Designing a minibinder against a response regulator receiver protein

How can a small helical protein cover a surface where oily rings lie next to charged groups? This site on a response regulator receiver protein from Candidatus Koribacter versatilis mixes phenylalanines with aspartates, lysines and glutamines, and burying a polar group is costly unless it finds a partner. All structures and binding outcomes here are computational estimates, and none has been measured.

Target sequence: MCNRTNDQQNAASGRKIRVVLVDDFKAFRDFAAGALSAEAEIEVVAQAASGREGIEAVCAHMPDLVVLDIGLPDLCGIDVAHVVRKSAPQTRIVFLTQMSTPEVIAAAMETGAMAYVVKQNAHSDFLRAVRAALAGEQFVSNTLD

Starting binder, 71 residues: MRNYEDLSKEEKREYDYLQRNVEYAFIYFKMLKDVIKEDPDDKPLNKRYRKNGETALEELKEALKQLKKFD

Here is the predicted structure of the unmutated complex.
């Protein structure tokens, strides 16, 4: 810690962005957590491995942002997004998923999600998408084969 | 292996889930190949992604093992 007194005096202006991750595939969940941990202003407050657990975590934590897979084991992530929009309307939604058809992307973005990231491109797109969502801007990964 | 159409509702759900996990592991490996190519110096973030590759491999192995019950 620290010799940086400005950081302590600016604690109110340095409030962390609180994120919930919802993805049952551990390698991608750990990828997302690792990428976010490199951002000093972001904190992962919960991780969930199912749609139902994801809804519970969002309701319990009321995060600024939820990262959401569509292909969850119990629920479609688009349906989870609809529940999140109703239960936590201030929580912004970023999809991180392998699904890449135009129909699925359109349906996902109609939930009011801010971003759609395909997993194949997550290493380049994920943090860009998160930053865009937090700025109130939309981001959709390029899904060309 | 039994025909997918002869599986119970619960067996179909489990089979589909395990197949999806196989698919996700290969997607992760494709992404990891790009990460390694872009950062040959093995920076700390890249090292974390390689370790997550071990997790993806373990998830692949477990899914393939469990899929054998449908043989």
């Amino acid at each position: 810690m620290c010799n940086r007194t400005n950081d302590q005096q600016n604690a109110a202006s340095g409030r962390k962005i609180r994120v919930v991750l919802v993805d049952d595939f551990k390698a991608f969940r750990d990828f997302a957590a690792g990428a976010l941990s490199a951002e000093a202003e972001i904190e992962v407050v919960a991780q969930a491995a199912s749609g139902r657990e994801g809804i519970e975590a969002v309701c319990a934590h009321m995060p600024d942002l939820v990262v959401l897979d569509i292909g969850l084991p119990d629920l479609c992530g688009i349906d989870v997004a609809h529940v999140v929009r109703k239960s936590a309307p201030q929580t912004r939604i970023v999809f991180l998923t392998q699904m890449s058809t135009p129909e699925v992307i359109a349906a996902a973005m109609e939930t009011g999600a801010m971003a759609y990231v395909v997993k194949q491109n997550a290493h380049s797109d994920f943090l860009r998408a998160v930053r865009a969502a937090l700025a109130g801007e939309q981001f959709v990964s390029n899904t060309l084969d | 292996m039994r025909n997918y159409e002869d599986l119970s509702k619960e067996e179909k759900r489990e089979y589909d889930y395990l197949q999806r996990n196989v698919e996700y592991a290969f997607i992760y490996f494709k992404m990891l190949k790009d990460v390694i190519k872009e950062d040959p110096d093995d920076k700390p973030l890249n090292k974390r992604y390689r370790k997550n590759g071990e997790t993806a491999l373990e998830e692949l192995k477990e899914a393939l093992k469990q899929l054998k019950k449908f043989d």

Two binder helices face the site. Each trial alters the working design, the best so far, and is compared with it.

What happens with Y to Q at position 17 and E to L at position 59? Predicted binding is reduced. Binder Y17 hydrogen-bonds to target D24 and lies against P73, while binder E59 touches target F25 and bonds to the K26 backbone. Leucine cannot make that side-chain bond, but the variant has no reliable pose to reveal the cause.

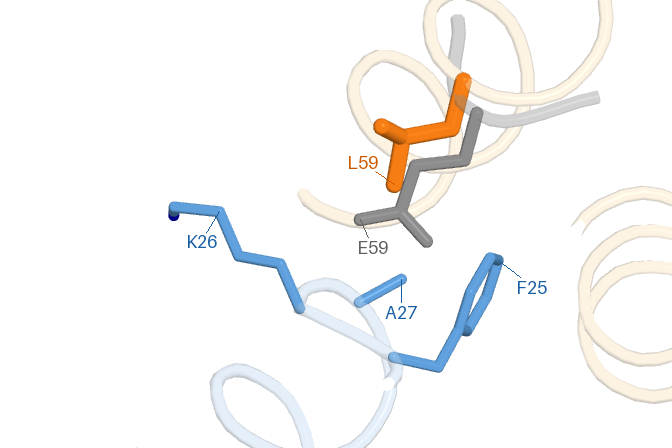
E to L at binder position 59 beside target F25, K26 and A27, with the old side chain gray, the new one orange and target residues blue. In every panel, a dashed line is a polar contact in that particular model; a bond that most other predictions lack is treated as absent in the text.

How about D to N at position 34 with E to D at position 59? The calculation disfavors the pair. Binder D34 only grazes target H123. The shorter aspartate at 59 may fall short of the target K26 backbone, though the variant's placement is uncertain.

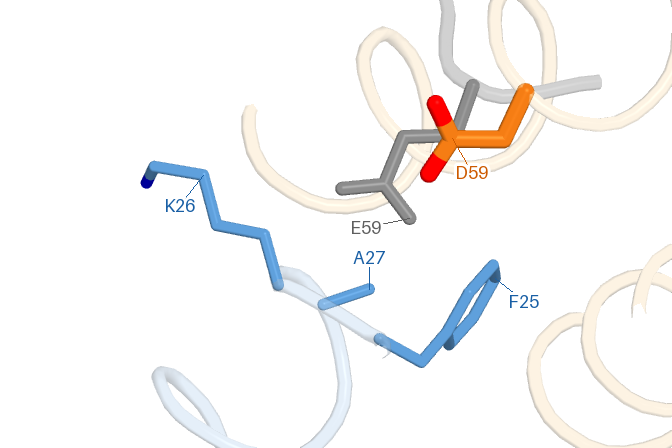
E to D at binder position 59, with target F25, K26 and A27.

What follows from R to D at position 20 and T to A at position 55? The modelled interaction gets weaker, with no dependable pose. Binder R20 forms a salt bridge with target D24 and bonds to the G71 backbone, so an acid here plausibly brings repulsion. Alanine also offers less surface than binder T55 lays against target K26 and A27.

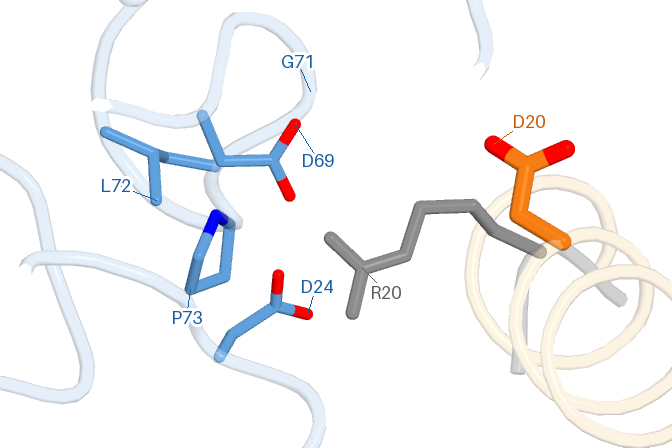
R to D at binder position 20, near target D24, G71 and P73.

And N to H at position 21 with R to Q at position 48? This is a better predicted binder, and it becomes the working design. Binder N21 touches target F25; histidine keeps that contact and also packs against and hydrogen-bonds to target D24. Binder A25 now meets F25 too. At 48, glutamine gives up arginine's bond to the target G34 backbone, so the histidine is the likelier source of the gain.

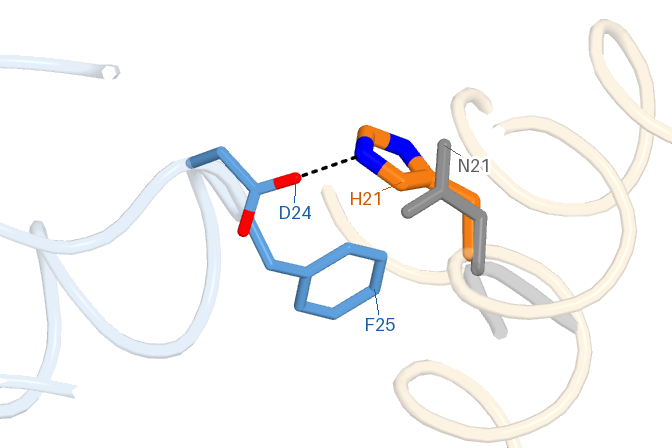
N to H at binder position 21, with target D24 and F25.

What of Y to F at position 24, L to A at position 45 and E to D at position 59? Predicted binding falls sharply, and no trustworthy pose emerges. Phenylalanine lacks the hydroxyl with which binder Y24 now bonds to the target G71 backbone, and the shortened acid at 59 may miss the backbone of target K26 and A27. Binder L45 hardly reaches the target.

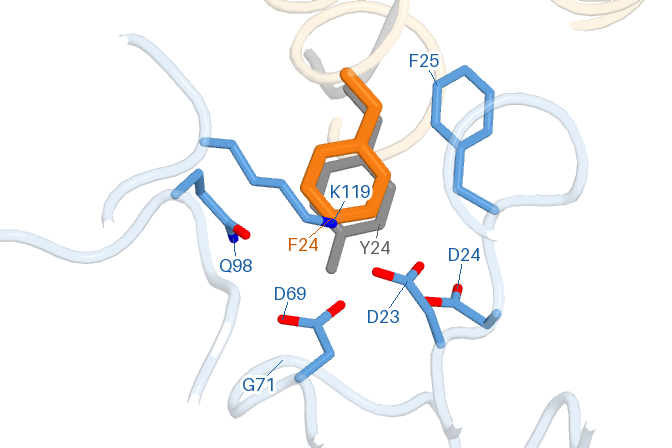
Y to F at binder position 24, among target F25, D69, G71 and Q98.

How do D to Y at position 34, Q to K at position 48 and N to M at position 52 fare? They are strongly disfavored by the calculation. Binder D34 and Q48 are peripheral, and N52 rests on target D30. Those modest contacts do not explain the loss, and the variant cannot be placed reliably.

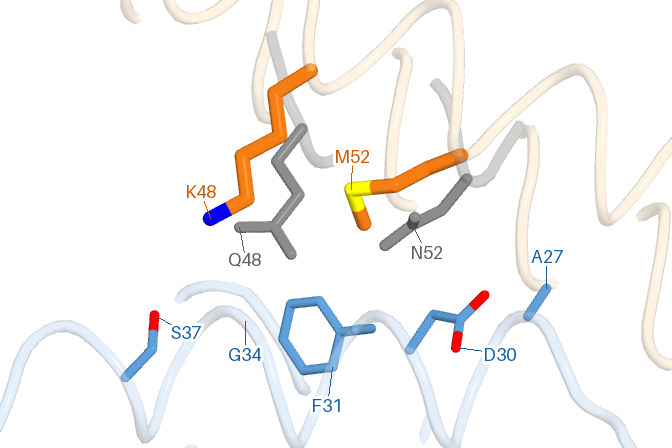
N to M at binder position 52 and Q to K at 48, near target D30, F31 and G34.

What do H to E at position 21 and Y to E at position 28 do? They give a much poorer predicted binder with no settled pose. The first puts an acid where histidine bonds to target D24; the second puts one where tyrosine covers target A27 and F28. Charge repulsion and lost nonpolar packing are both plausible causes.

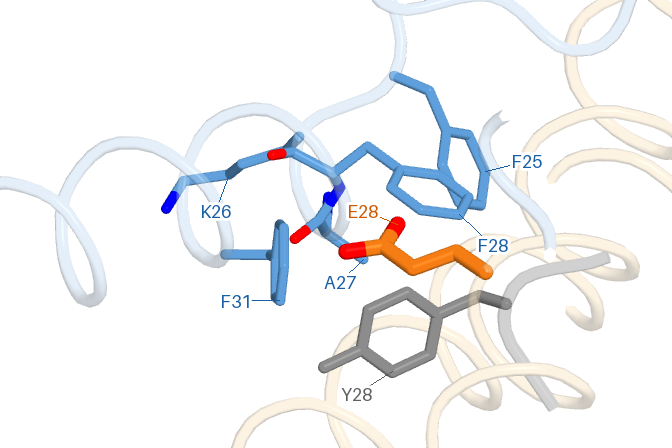
Y to E at binder position 28, overlaid on the earlier pose, with target A27, F28 and F31.

Where do K to R at position 30 and A to H at position 56 lead? The modelled interaction becomes far weaker. Binder K30 just brushes target Q120, whereas the small A56 sits against target F25. A histidine ring may not fit there, although no credible pose confirms it.

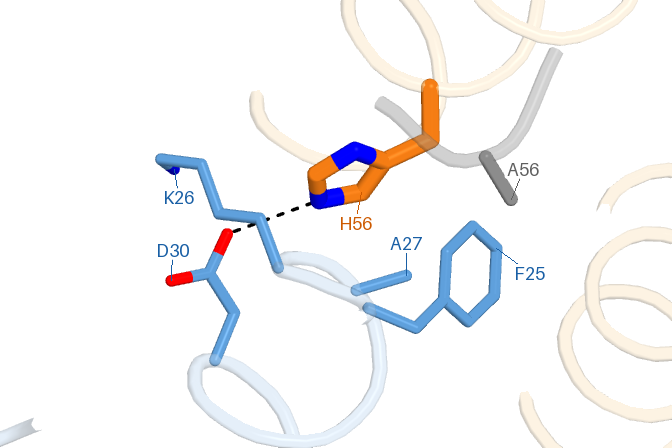
A to H at binder position 56, with target F25, K26, A27 and D30.

What about Y to R at position 28, L to Y at position 45 and N to R at position 52? Predicted binding is greatly reduced, leaving the pose unresolved. Binder 45 is marginal, and arginine at 52 could in principle pair with target D30. Position 28, however, again trades a ring for a charge beside target F28, which may be the larger cost.

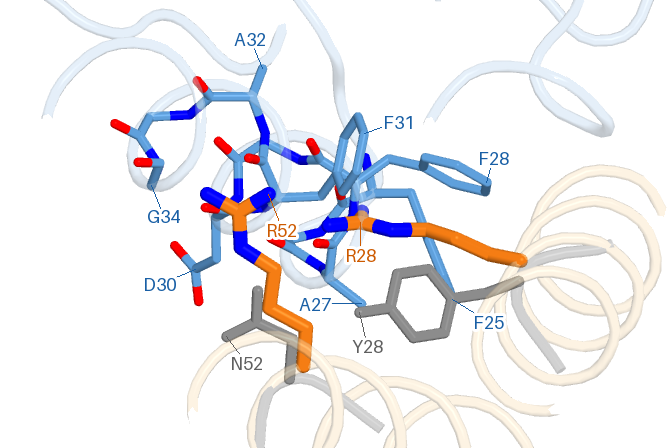
Y to R at binder position 28 and N to R at 52, overlaid on the earlier pose, near target F28, D30 and F31.

What results from E to R at position 23, Y to D at position 24 and E to L at position 59? The calculation strongly favors this set, which becomes the working design. Binder E23 hardly touches target Q98, but arginine hydrogen-bonds to it, as does the backbone of binder R20. Aspartate at binder 24 loses tyrosine's bond to target G71, yet bonds to Q98, forms a salt bridge with K119 and touches F25 and F28. These gains seem to outweigh its closeness to the like charges of target D23 and D69.

Binder L59 keeps the packing on target F25 and K26 without glutamate's backbone bonds. The same change appears in the first trial, so its effect may depend on the accompanying residues.

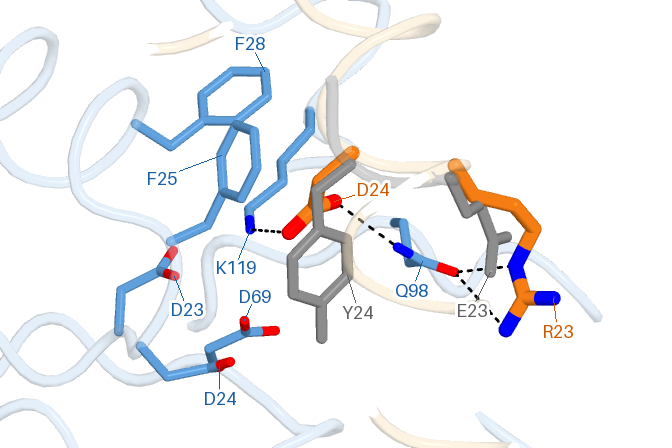
Y to D at binder position 24 and E to R at 23, with target D23, D69, Q98 and K119.

How does the design respond to I to W at position 27 and N to Y at position 52? It is a poorer predicted binder. Tyrosine adds target F31 to the D30 contact, but tryptophan loses isoleucine's contact with target K119. Binder R20 also loses a bond to the target L72 backbone, and binder D24 approaches the like-charged target D24. The bulky rings may shift the fit.

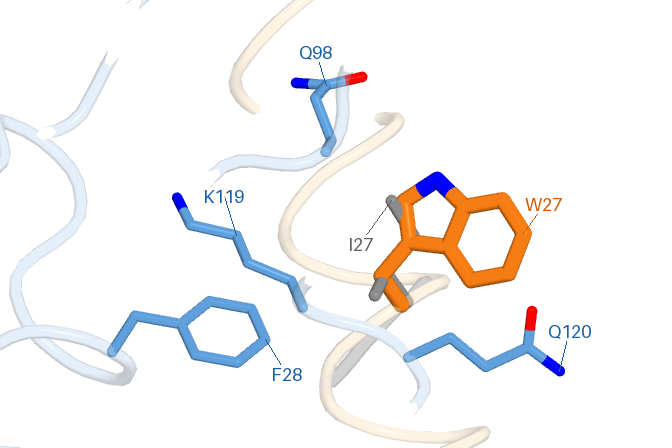
I to W at binder position 27, with target F28, Q98, K119 and Q120.

And Y to Q at position 17 with N to I at position 52? Predicted binding is improved, and both changes join the working design. Glutamine turns tyrosine's packing on target D24 into a hydrogen bond while keeping P73. Isoleucine reaches target A27 and F31 as well as D30, a nonpolar patch that probably suits its compact, branched shape. Binder Y28 shifts from target A27 to F31, and binder A56 leaves F25. Neither change is tested alone.

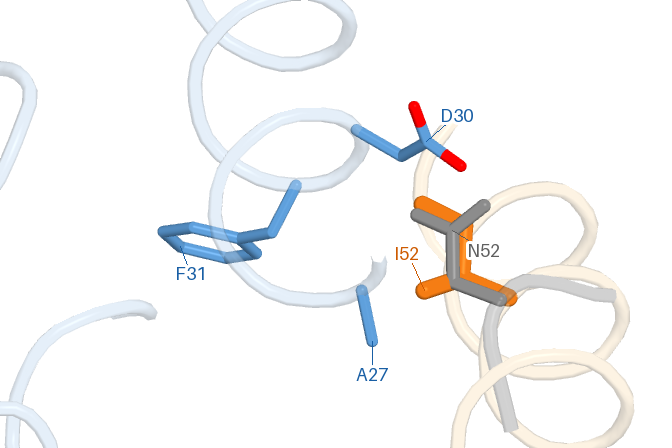
N to I at binder position 52, with target A27, D30 and F31.

What is the effect of V to P at position 35 and E to F at position 38? The modelled interaction weakens greatly, and its geometry is uncertain. Binder V35 packs against target H123 and binder E38 hydrogen-bonds to it. Phenylalanine cannot make that bond, and proline probably disrupts the helix.

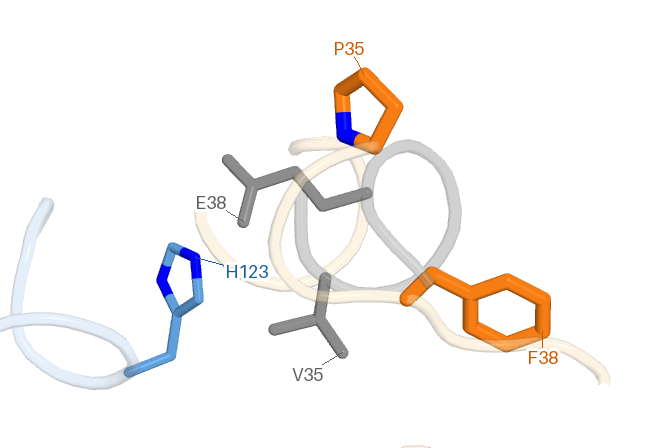
V to P at binder position 35 and E to F at 38, overlaid on the earlier pose, with target H123.

What comes of A to M at position 25 and Q to R at position 48? Predicted binding drops steeply, with no convincing pose. Binder Q48 only skims target G34, and the starting design accommodates arginine there. Suspicion therefore falls on methionine, which may crowd target F25 where alanine fits.

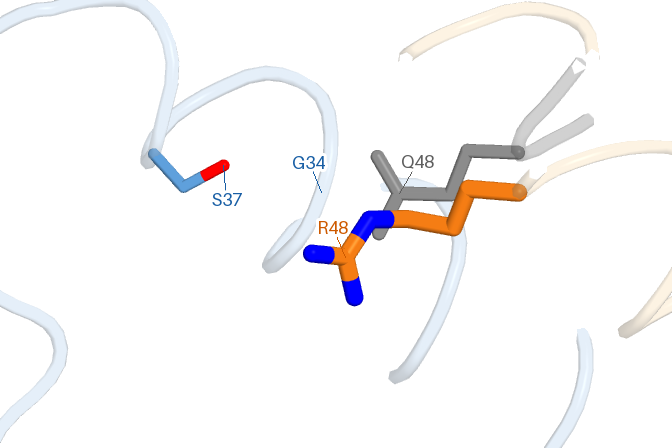
Q to R at binder position 48, with target G34 and S37.

How about Q to K at position 17 and R to N at position 20? Predicted binding is essentially unchanged, so the working design stays. Lysine keeps target P73 but loses the bond to target D24. Asparagine loses the bonds to target G71, L72 and Q98, while binder A56 regains F25. These bonds may matter less than they appear to.

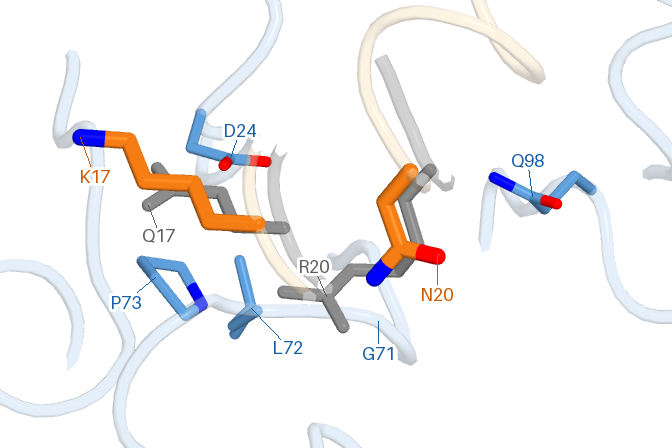
R to N at binder position 20 and Q to K at 17, near target D24, G71, L72 and P73.

What happens with R to L at position 20 and D to S at position 24? The pair is disfavored by the calculation. Leucine loses arginine's bonds, and serine retains only target F25, giving up the K119 salt bridge and Q98 bond. Binder Q17 and R23 lose their hydrogen bonds too, amid small packing shifts. Since asparagine at 20 is tolerated in the previous trial, losing the aspartate is the likelier cause.

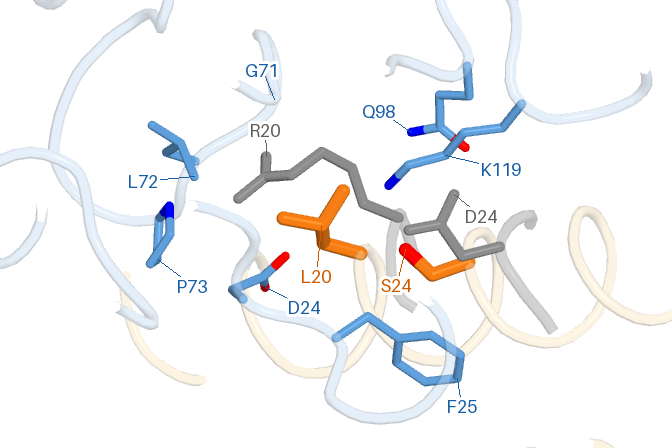
D to S at binder position 24 and R to L at 20, near target F25, G71, Q98 and K119.

The best design overall comes from the twelfth trial. It carries Q17, H21, R23, D24, Q48, I52 and L59, has a confidently modelled interface, and is a far better predicted binder than the start.

Final sequence: MRNYEDLSKEEKREYDQLQRHVRDAFIYFKMLKDVIKEDPDDKPLNKQYRKIGETALELLKEALKQLKKFD

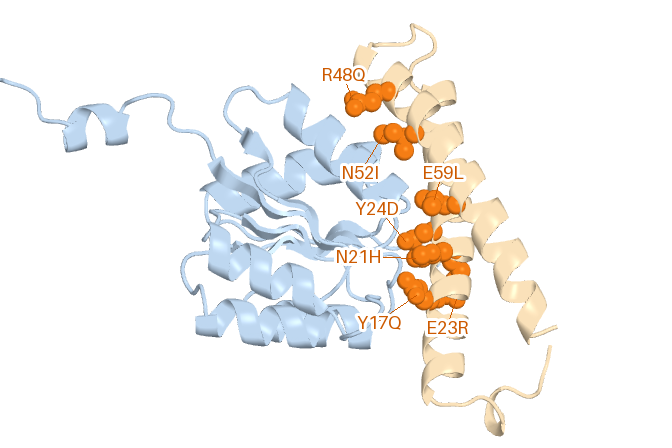
The final complex, with the target pale blue, the binder pale orange and side chains that differ from the start as orange spheres.

What does this target want? The predictions favor nonpolar cover for target F25, F28 and F31, supplied by binder A25, I27, Y28, M31, Y49, I52 and L59. Around that core they favor matched polar partners: binder D24 for target K119 and Q98, R23 for Q98, and a donor such as H21 for target D24. Binder V35 and E38 hold the edge at target H123, while positions 17 and 20 allow some variation.

The calculation disfavors variants with acids at binder 20 or 21, charges at 28, bulkier residues at 25, 27 or 56, or proline at 35. Because every trial combines changes, these position-by-position preferences remain inferences.